The target is an acylphosphatase from Beijerinckiaceae, and the binder is a nanobody; both are numbered straight along the chains shown.

Target sequence: MSERALHVRVTGRVQGVNYRNFTVTAARGLAVEGWVRNCEDGSVEAALRGPGQALSDLIGIMRKGPPQGQVDDLEVRSADHGAAAEPPRDAYVF

Starting nanobody: QVQLQESGGGLVQAGGSLRLSCAASGSISSDDPMGWYRQAPGKQREFVAISILGYGFYAGSVKGRFTISRDNAKNTVYLQMNSLEPEDTAVYYCNVVQGRVRYWGQGTQVTVSA

Modelled complex:
Amino acid sequence: MSERALHVRVTGRVQGVNYRNFTVTAARGLAVEGWVRNCEDGSVEAALRGPGQALSDLIGIMRKGPPQGQVDDLEVRSADHGAAAEPPRDAYVF
Amino acid sequence: QVQLQESGGGLVQAGGSLRLSCAASGSISSDDPMGWYRQAPGKQREFVAISILGYGFYAGSVKGRFTISRDNAKNTVYLQMNSLEPEDTAVYYCNVVQGRVRYWGQGTQVTVSA
Repeated sequence: MSERALHVRVTGRVQGVNYRNFTVTAARGLAVEGWVRNCEDGSVEAALRGPGQALSDLIGIMRKGPPQGQVDDLEVRSADHGAAAEPPRDAYVF
Repeated sequence: QVQLQESGGGLVQAGGSLRLSCAASGSISSDDPMGWYRQAPGKQREFVAISILGYGFYAGSVKGRFTISRDNAKNTVYLQMNSLEPEDTAVYYCNVVQGRVRYWGQGTQVTVSA
């Protein structure tokens, strides 16, 4: 099973709405590793590593987000596999 | 250790409904996600639904027809399957994830006849 690595940036009403914990719980439920953090500009970013189908499922969940929030956009880019293993200091790790 | 037992599978005609149950034994938290996967003959196991912090999420192929629910007092997750189609025929597996450890049930067969 081949692993892929992705970087995700999420904009909208996504801070202060439990988005990070929601993402951690979803990622663990789908066996995706990585991290998620709040950015200074109000967005949320994540680095994800896992099987391609699990990543696709998780991105779908992240696009919907928790009911308290509102995702306006979710941008996905390919990433180095090491990015998910090197979390920023303020990240929630999963 | 967590053990999972699925029930509620069976044979049903297309358009019909079934309700699957999955009871967990052992120590689990309401924050431990529980979900359903399925495996049809000749195919890989695929995601169906997951309960995350009390909210349900679904694969595109089942959205609008299936509903996941969870009774935390009984450590049980349910999958209500409506408007069943022959392509829903599969062994349905429950799981729960505790930290980074994933537990699976033994599965329950669902067969949808035309």

All structures and all verdicts on binding in these notes come out of a computer model; none has been measured at the bench.

The first round tries Y55→L, in CDR2 of the binder. Y55 rests against the target's P67, a loop residue. On this prediction, Y55→L would make binding stronger, so L55 is carried forward in the current lead. The new side chain still sits against P67. Leucine is nonpolar and lacks tyrosine's hydroxyl, which may suit proline better, though the contact itself looks much the same.

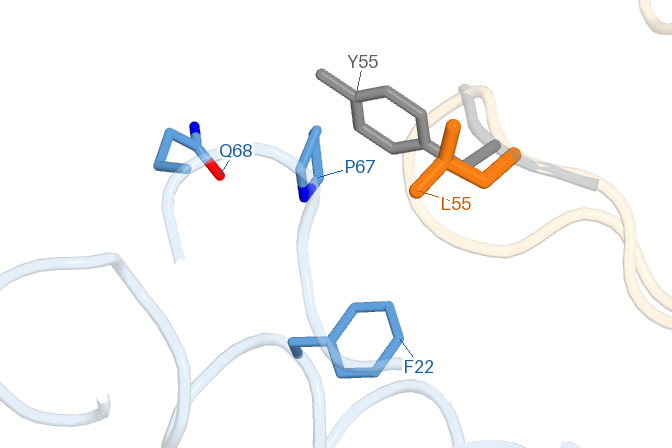
Close-up of Y55→L, with the old side chain in gray, the new one in orange and the target's F22, P67 and Q68 in blue. Each close-up shows one of several predicted models, with close polar atoms joined by dashes; the description keeps to bonds found in a majority of the models.

The next round tries I52→F, also in CDR2. I52 lies against the target's F22, T25, A26 and I61, a largely nonpolar helical patch. The modeled complex between the target and the I52→F variant binds far less tightly than the current lead, and I52 stays. No reliable placement emerges for F52, so there are no contacts to explain the drop. The ring's greater bulk, with the neighbors it has here, is a possible cause.

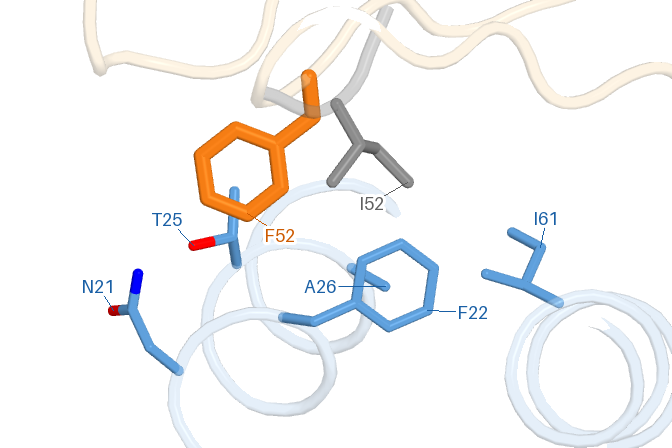
Close-up of I52→F, the variant laid onto the earlier design's pose, with the target's N21, F22, T25, A26 and I61.

Now G56→T, again in CDR2, where G56 has no lasting contact with the target. The modeled complex suggests that G56→T, versus the current lead, leaves binding about the same; the replacement is not kept. T56 touches nothing steadily either. Around it, I52 gains the target's G29 and L30 and F57 gains D57, while Y37 loses a hydrogen bond to the backbone of G29 and F47 loses L30 and D57. These gains and losses may roughly cancel.

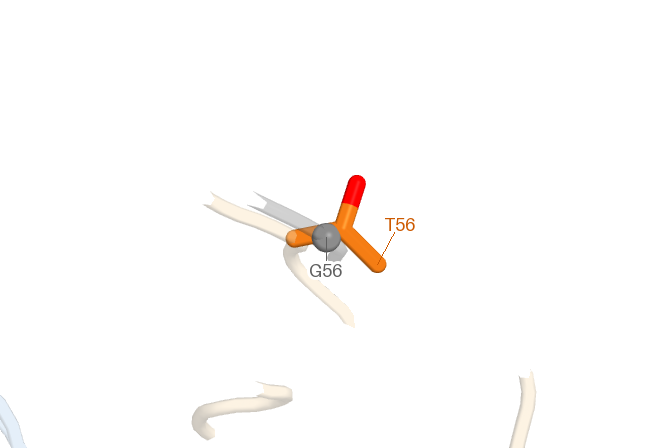
Close-up of G56→T, the old binder laid onto the new pose, with no target residue near enough to be drawn.

This round moves to CDR3 with G99→S. G99 only grazes the target's R28. In our computational screen, G99→S is predicted to weaken binding by a large margin, and G99 remains. S99 makes no lasting contact. Losing so slight a touch seems too little to account for the size of the fall, so the contacts leave this result unexplained.

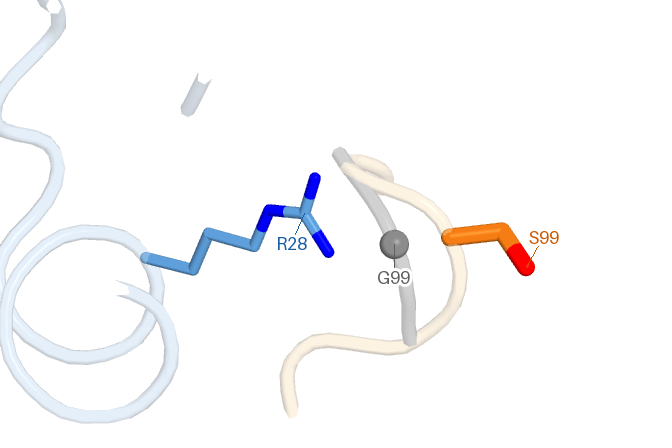
Close-up of G99→S, with the target's R28.

Three replacements go in together: P33→Y/F57→L/R102→F. P33, in CDR1, packs against the target's T25 and G29. F57, in CDR2, covers F22, I61 and K64. R102, in CDR3, uses its side chain to hydrogen-bond the backbone of R28 and G29. The trio is expected to lower affinity for the target severely, and the current lead stands. None of the new residues settles into a trustworthy position. Phenylalanine cannot supply R102's hydrogen bonds, which may contribute, but the round cannot divide the blame.

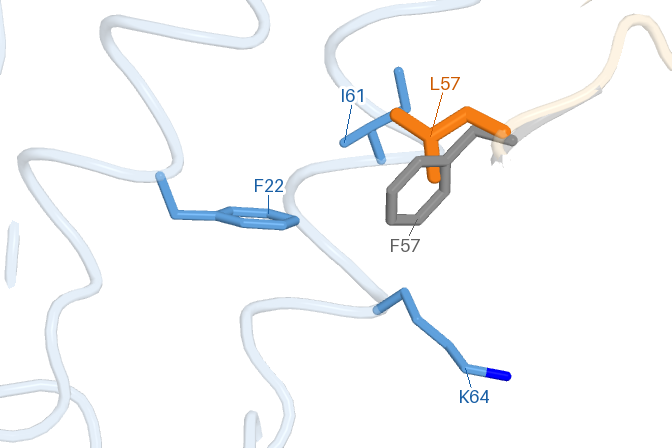
Close-up of F57→L, the variant laid onto the earlier design's pose, with the target's F22, I61 and K64.

Another trio follows: L55→F/G99→D/R100→I. L55 sits on the target's P67, G99 brushes R28, and R100 holds its positive charge close to that of R28. If L55→F/G99→D/R100→I is tested, it should come out behind the current lead, which is therefore unchanged. F55 keeps P67, D99 forms a salt bridge with R28, and I100 reaches nothing steadily. V97 also gains G29, and R102 gains A31. By charge alone this looks favorable, so the contacts do not explain the loss.

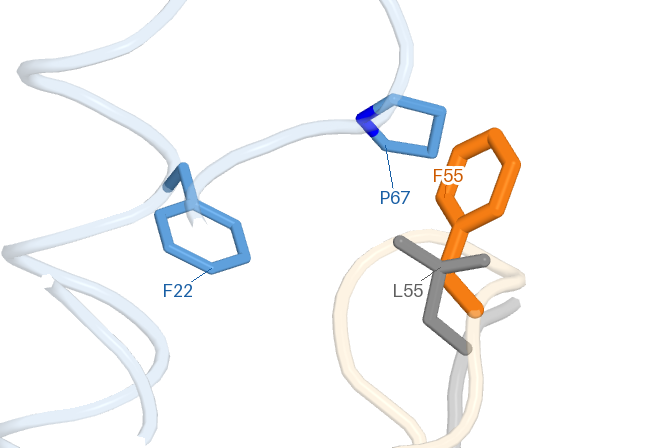
Close-up of L55→F, with the target's F22 and P67.

The next trio is I52→F/L53→Y/G99→D. I52 covers the target's F22, T25, A26 and I61; L53 makes only light contact with N18, N21, F22 and T25; G99 grazes R28. On this prediction, the combination would make binding far stronger, and all three replacements join the current lead. F52 packs on F22, T25 and A26. Y53 packs on F22 and T25 and hydrogen-bonds T25, while D99 has no lasting contact. Elsewhere R100 now packs on R28, and K63 comes near the like-charged K64. Tyrosine's mix of aromatic surface and hydroxyl probably suits F22 beside T25. F52 failed on its own, so it seems to depend on its company here, though whether Y53 or D99 makes the difference is not isolated.

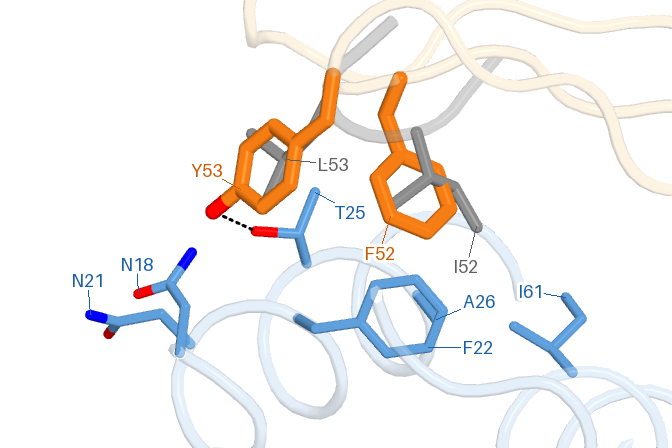
Close-up of I52→F/L53→Y, with the target's N18, N21, F22, T25, A26 and I61.

From this new lead, the round tries F52→D/Y53→S/L55→Y. F52 and Y53 share the target's F22 and T25, with F52 also on A26 and Y53 hydrogen-bonded to T25; L55 sits on P67. The modeled complex with this variant binds far less tightly than the current lead, and nothing is carried over. The pose shifts. D52 packs on T25 and forms a salt bridge with R28, S53 hydrogen-bonds R28, and Y55 moves to T25. P33 trades T25 for R28, while F57 loses K64 and V97 loses R28. The new polar contacts perhaps fail to repay the aromatic cover lost from F22.

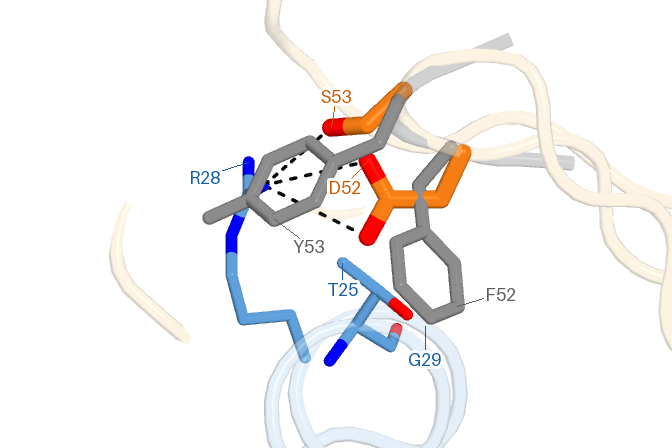
Close-up of F52→D/Y53→S, the old binder laid onto the new pose, with the target's T25, R28 and G29.

A single replacement in CDR3 comes next: R100→Y. R100 packs along the target's R28 despite their like charges. The modeled complex suggests that R100→Y, versus the current lead, loosens binding to the target, so R100 stays. Y100 still packs on R28 and its side chain gains a hydrogen bond to the backbone of V93. With a like charge removed and a bond added, the contacts do not account for the result.

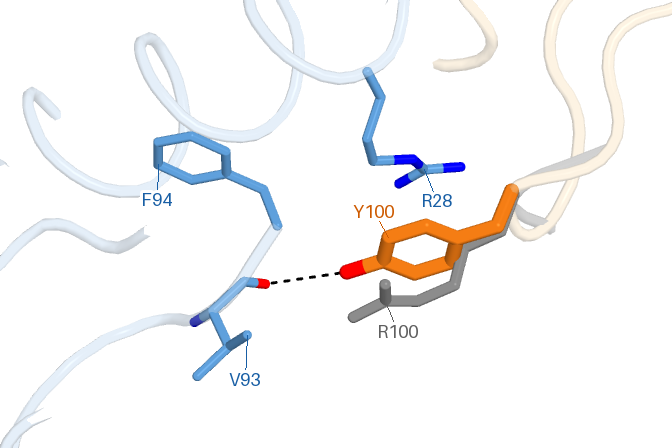
Close-up of R100→Y, with the target's R28, V93 and F94.

Back in CDR2, the round tries L55→T, with L55 packed on the target's P67. In our computational screen, L55→T is predicted to weaken binding greatly, and the current lead holds. T55 keeps no steady contact. Threonine is smaller and more polar than leucine, so the likely cost is the nonpolar contact with P67.

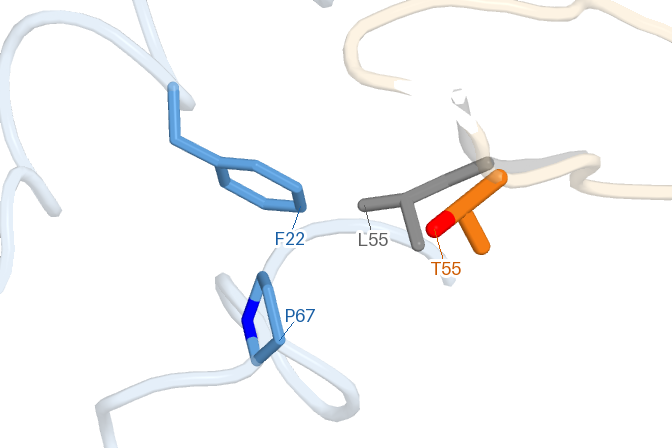
Close-up of L55→T, with the target's F22 and P67.

Three positions change at once in P33→N/Y53→K/F57→Y. P33 packs on the target's T25 and G29, Y53 packs on F22 and T25 and hydrogen-bonds T25, and F57 covers F22, I61 and K64. The combination is expected to lower affinity for the target by a wide margin, and it is set aside. No dependable pose shows where the new side chains go. Lysine brings a charge and no ring to the spot facing F22, a plausible part of the problem, but its share is unknown.

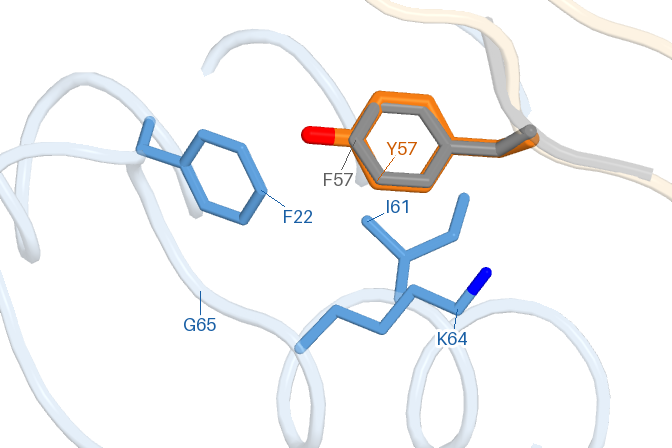
Close-up of F57→Y, the variant laid onto the earlier design's pose, with the target's F22, I61, K64 and G65.

The next set is D32→A/F52→N/Y53→S. D32, in CDR1, has no steady contact; F52 packs on the target's F22, T25 and A26, and Y53 packs on F22 and T25 while hydrogen-bonding T25. If the set is tested, it should come out far behind the current lead, which stays. N52 packs on T25 and hydrogen-bonds its backbone, S53 barely reaches T25, and A32 touches nothing steadily. In a shifted pose, F47 gains I61, I50 gains L30 and F57 gains T25, but P33 loses T25, F57 loses K64 and V97 loses R28. Small polar side chains probably cover F22 poorly.

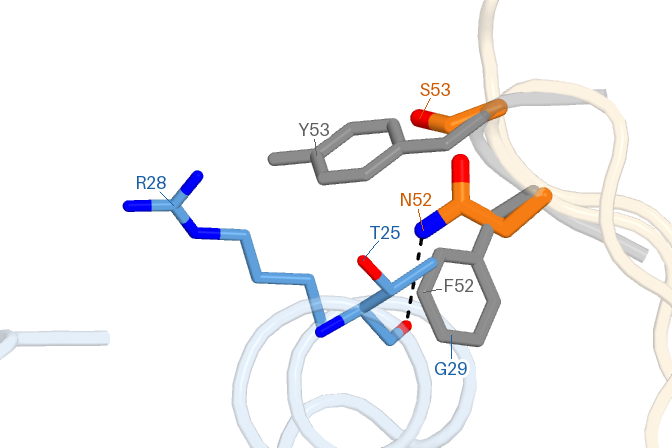
Close-up of F52→N/Y53→S, the old binder laid onto the new pose, with the target's T25, R28 and G29.

This round combines P33→T/F52→G/R100→G. P33 lies on the target's T25 and G29, F52 on F22, T25 and A26, and R100 along R28. On this prediction, the combination would make binding much weaker, and the current lead is kept. T33 holds only G29, G52 just grazes T25, and G100 contacts nothing steadily. Y53 also loses F22 and its hydrogen bond to T25. F57 swaps K64 for T25, F47 gains I61 and I50 gains L30. Glycine has no side chain with which to cover the nonpolar patch, a likely contributor.

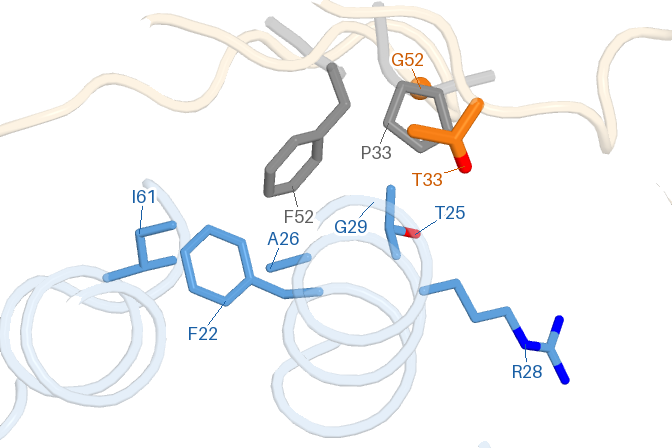
Close-up of P33→T/F52→G, with the target's F22, T25, A26, R28, G29 and I61.

Next comes F52→E/F57→Y/R100→W. F52 packs on the target's F22, T25 and A26, F57 on F22, I61 and K64, and R100 on R28. The modeled complex with this variant binds far less tightly than the current lead, so none of it is kept. The new residues have no settled placement. A charged glutamate seems a poor match for F22 and A26, but the three effects cannot be separated.

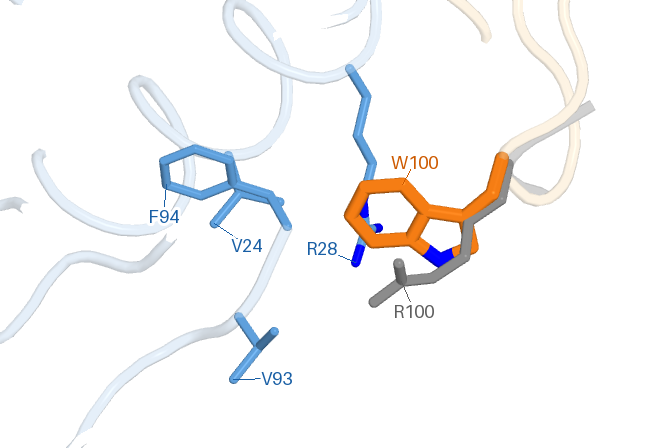
Close-up of R100→W, the variant laid onto the earlier design's pose, with the target's V24, R28, V93 and F94.

The round now tries P33→I/F57→Y/R102→Y. P33 packs on the target's T25 and G29, F57 on F22, I61 and K64, and R102's side chain hydrogen-bonds the backbone of R28 and G29. The modeled complex suggests that this trio, versus the current lead, loosens binding to the target drastically; it is dropped. I33 moves to L30, and Y57 keeps all of F57's contacts. Y102 packs on L30, Q53 and A54 and hydrogen-bonds D57. The pose shifts, I50 loses G29, and Y53 loses T25 altogether. Giving up arginine's bonds to the backbone may be part of the cost.

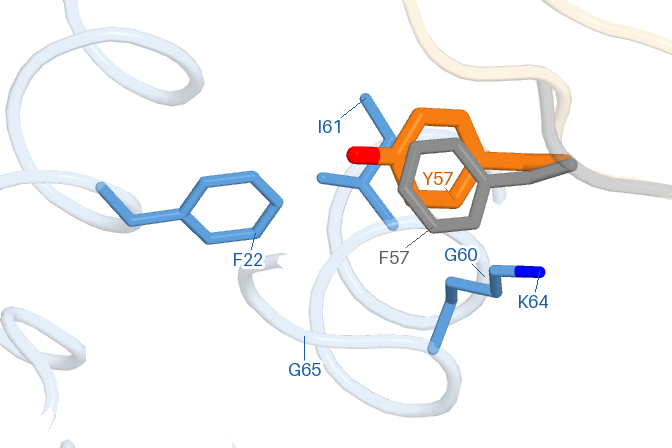
Close-up of F57→Y, the old binder laid onto the new pose, with the target's F22, G60, I61, K64 and G65.

One more single replacement, P33→K, goes into CDR1, where P33 packs on the target's T25 and G29. In our computational screen, P33→K is predicted to weaken binding severely, and P33 stays. K33 finds no trustworthy position. A long, positively charged side chain in place of compact, nonpolar proline, close to R28, is a likely source of trouble.

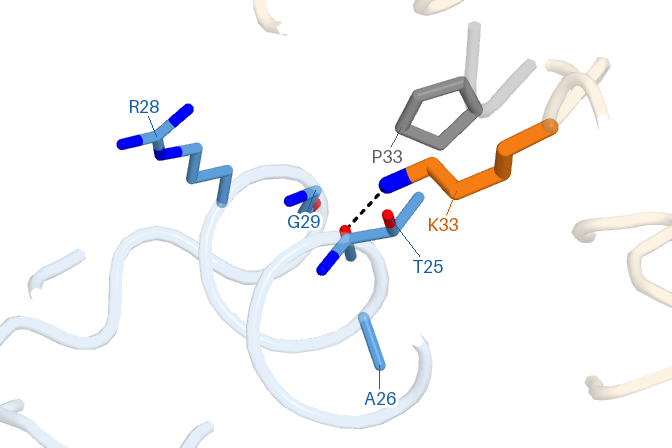
Close-up of P33→K, with the target's T25, A26, R28 and G29.

The rounds end with the lead from I52→F/L53→Y/G99→D, which also carries Y55→L. It is the best design overall, predicted to bind far more tightly than the starting nanobody.

Final nanobody: QVQLQESGGGLVQAGGSLRLSCAASGSISSDDPMGWYRQAPGKQREFVAISFYGLGFYAGSVKGRFTISRDNAKNTVYLQMNSLEPEDTAVYYCNVVQDRVRYWGQGTQVTVSA

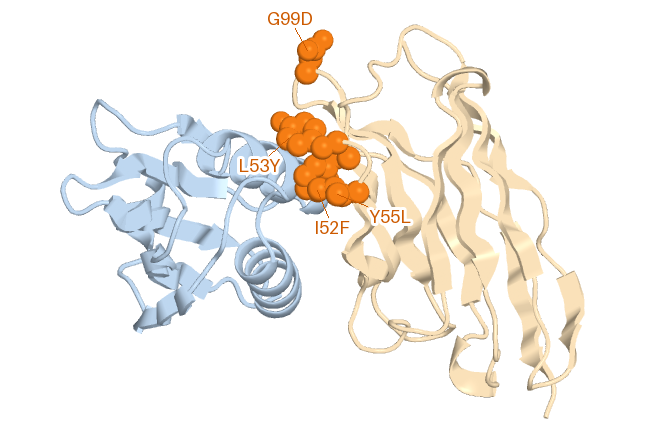
The whole final complex, target in pale blue and binder in pale orange, with the side chains that differ from the start as orange spheres.

Taken together, the predictions favor a binder that lays a nonpolar, partly aromatic CDR2 over the target's F22, T25 and A26. Position 52 favors phenylalanine when Y53 and D99 accompany it, but not alone; aspartate, asparagine, glycine and glutamate there all appear in losing combinations. Position 53 favors tyrosine, which pairs a ring for F22 with a hydrogen bond to T25. Position 55 wants a compact nonpolar side chain on P67: leucine beats tyrosine, and threonine alone costs a great deal.

Position 33 favors proline against T25 and G29. Lysine alone is strongly disfavored, and four other residues fail there in combinations. Keeping F57 on F22, I61 and K64, and R102 on the backbone of R28 and G29, is the safer choice, although their replacements were never tested singly. R100 is also worth keeping, since tyrosine alone is predicted to be weaker, even though the like charge of R28 makes arginine look an odd fit.

Position 99 stays open: serine alone does badly, while aspartate appears in both a losing and a winning combination. Position 56 seems tolerant of threonine. Above all, the predictions advise against putting small polar or charged side chains over F22, and against counting on a new salt bridge or hydrogen bond to make up for lost nonpolar cover.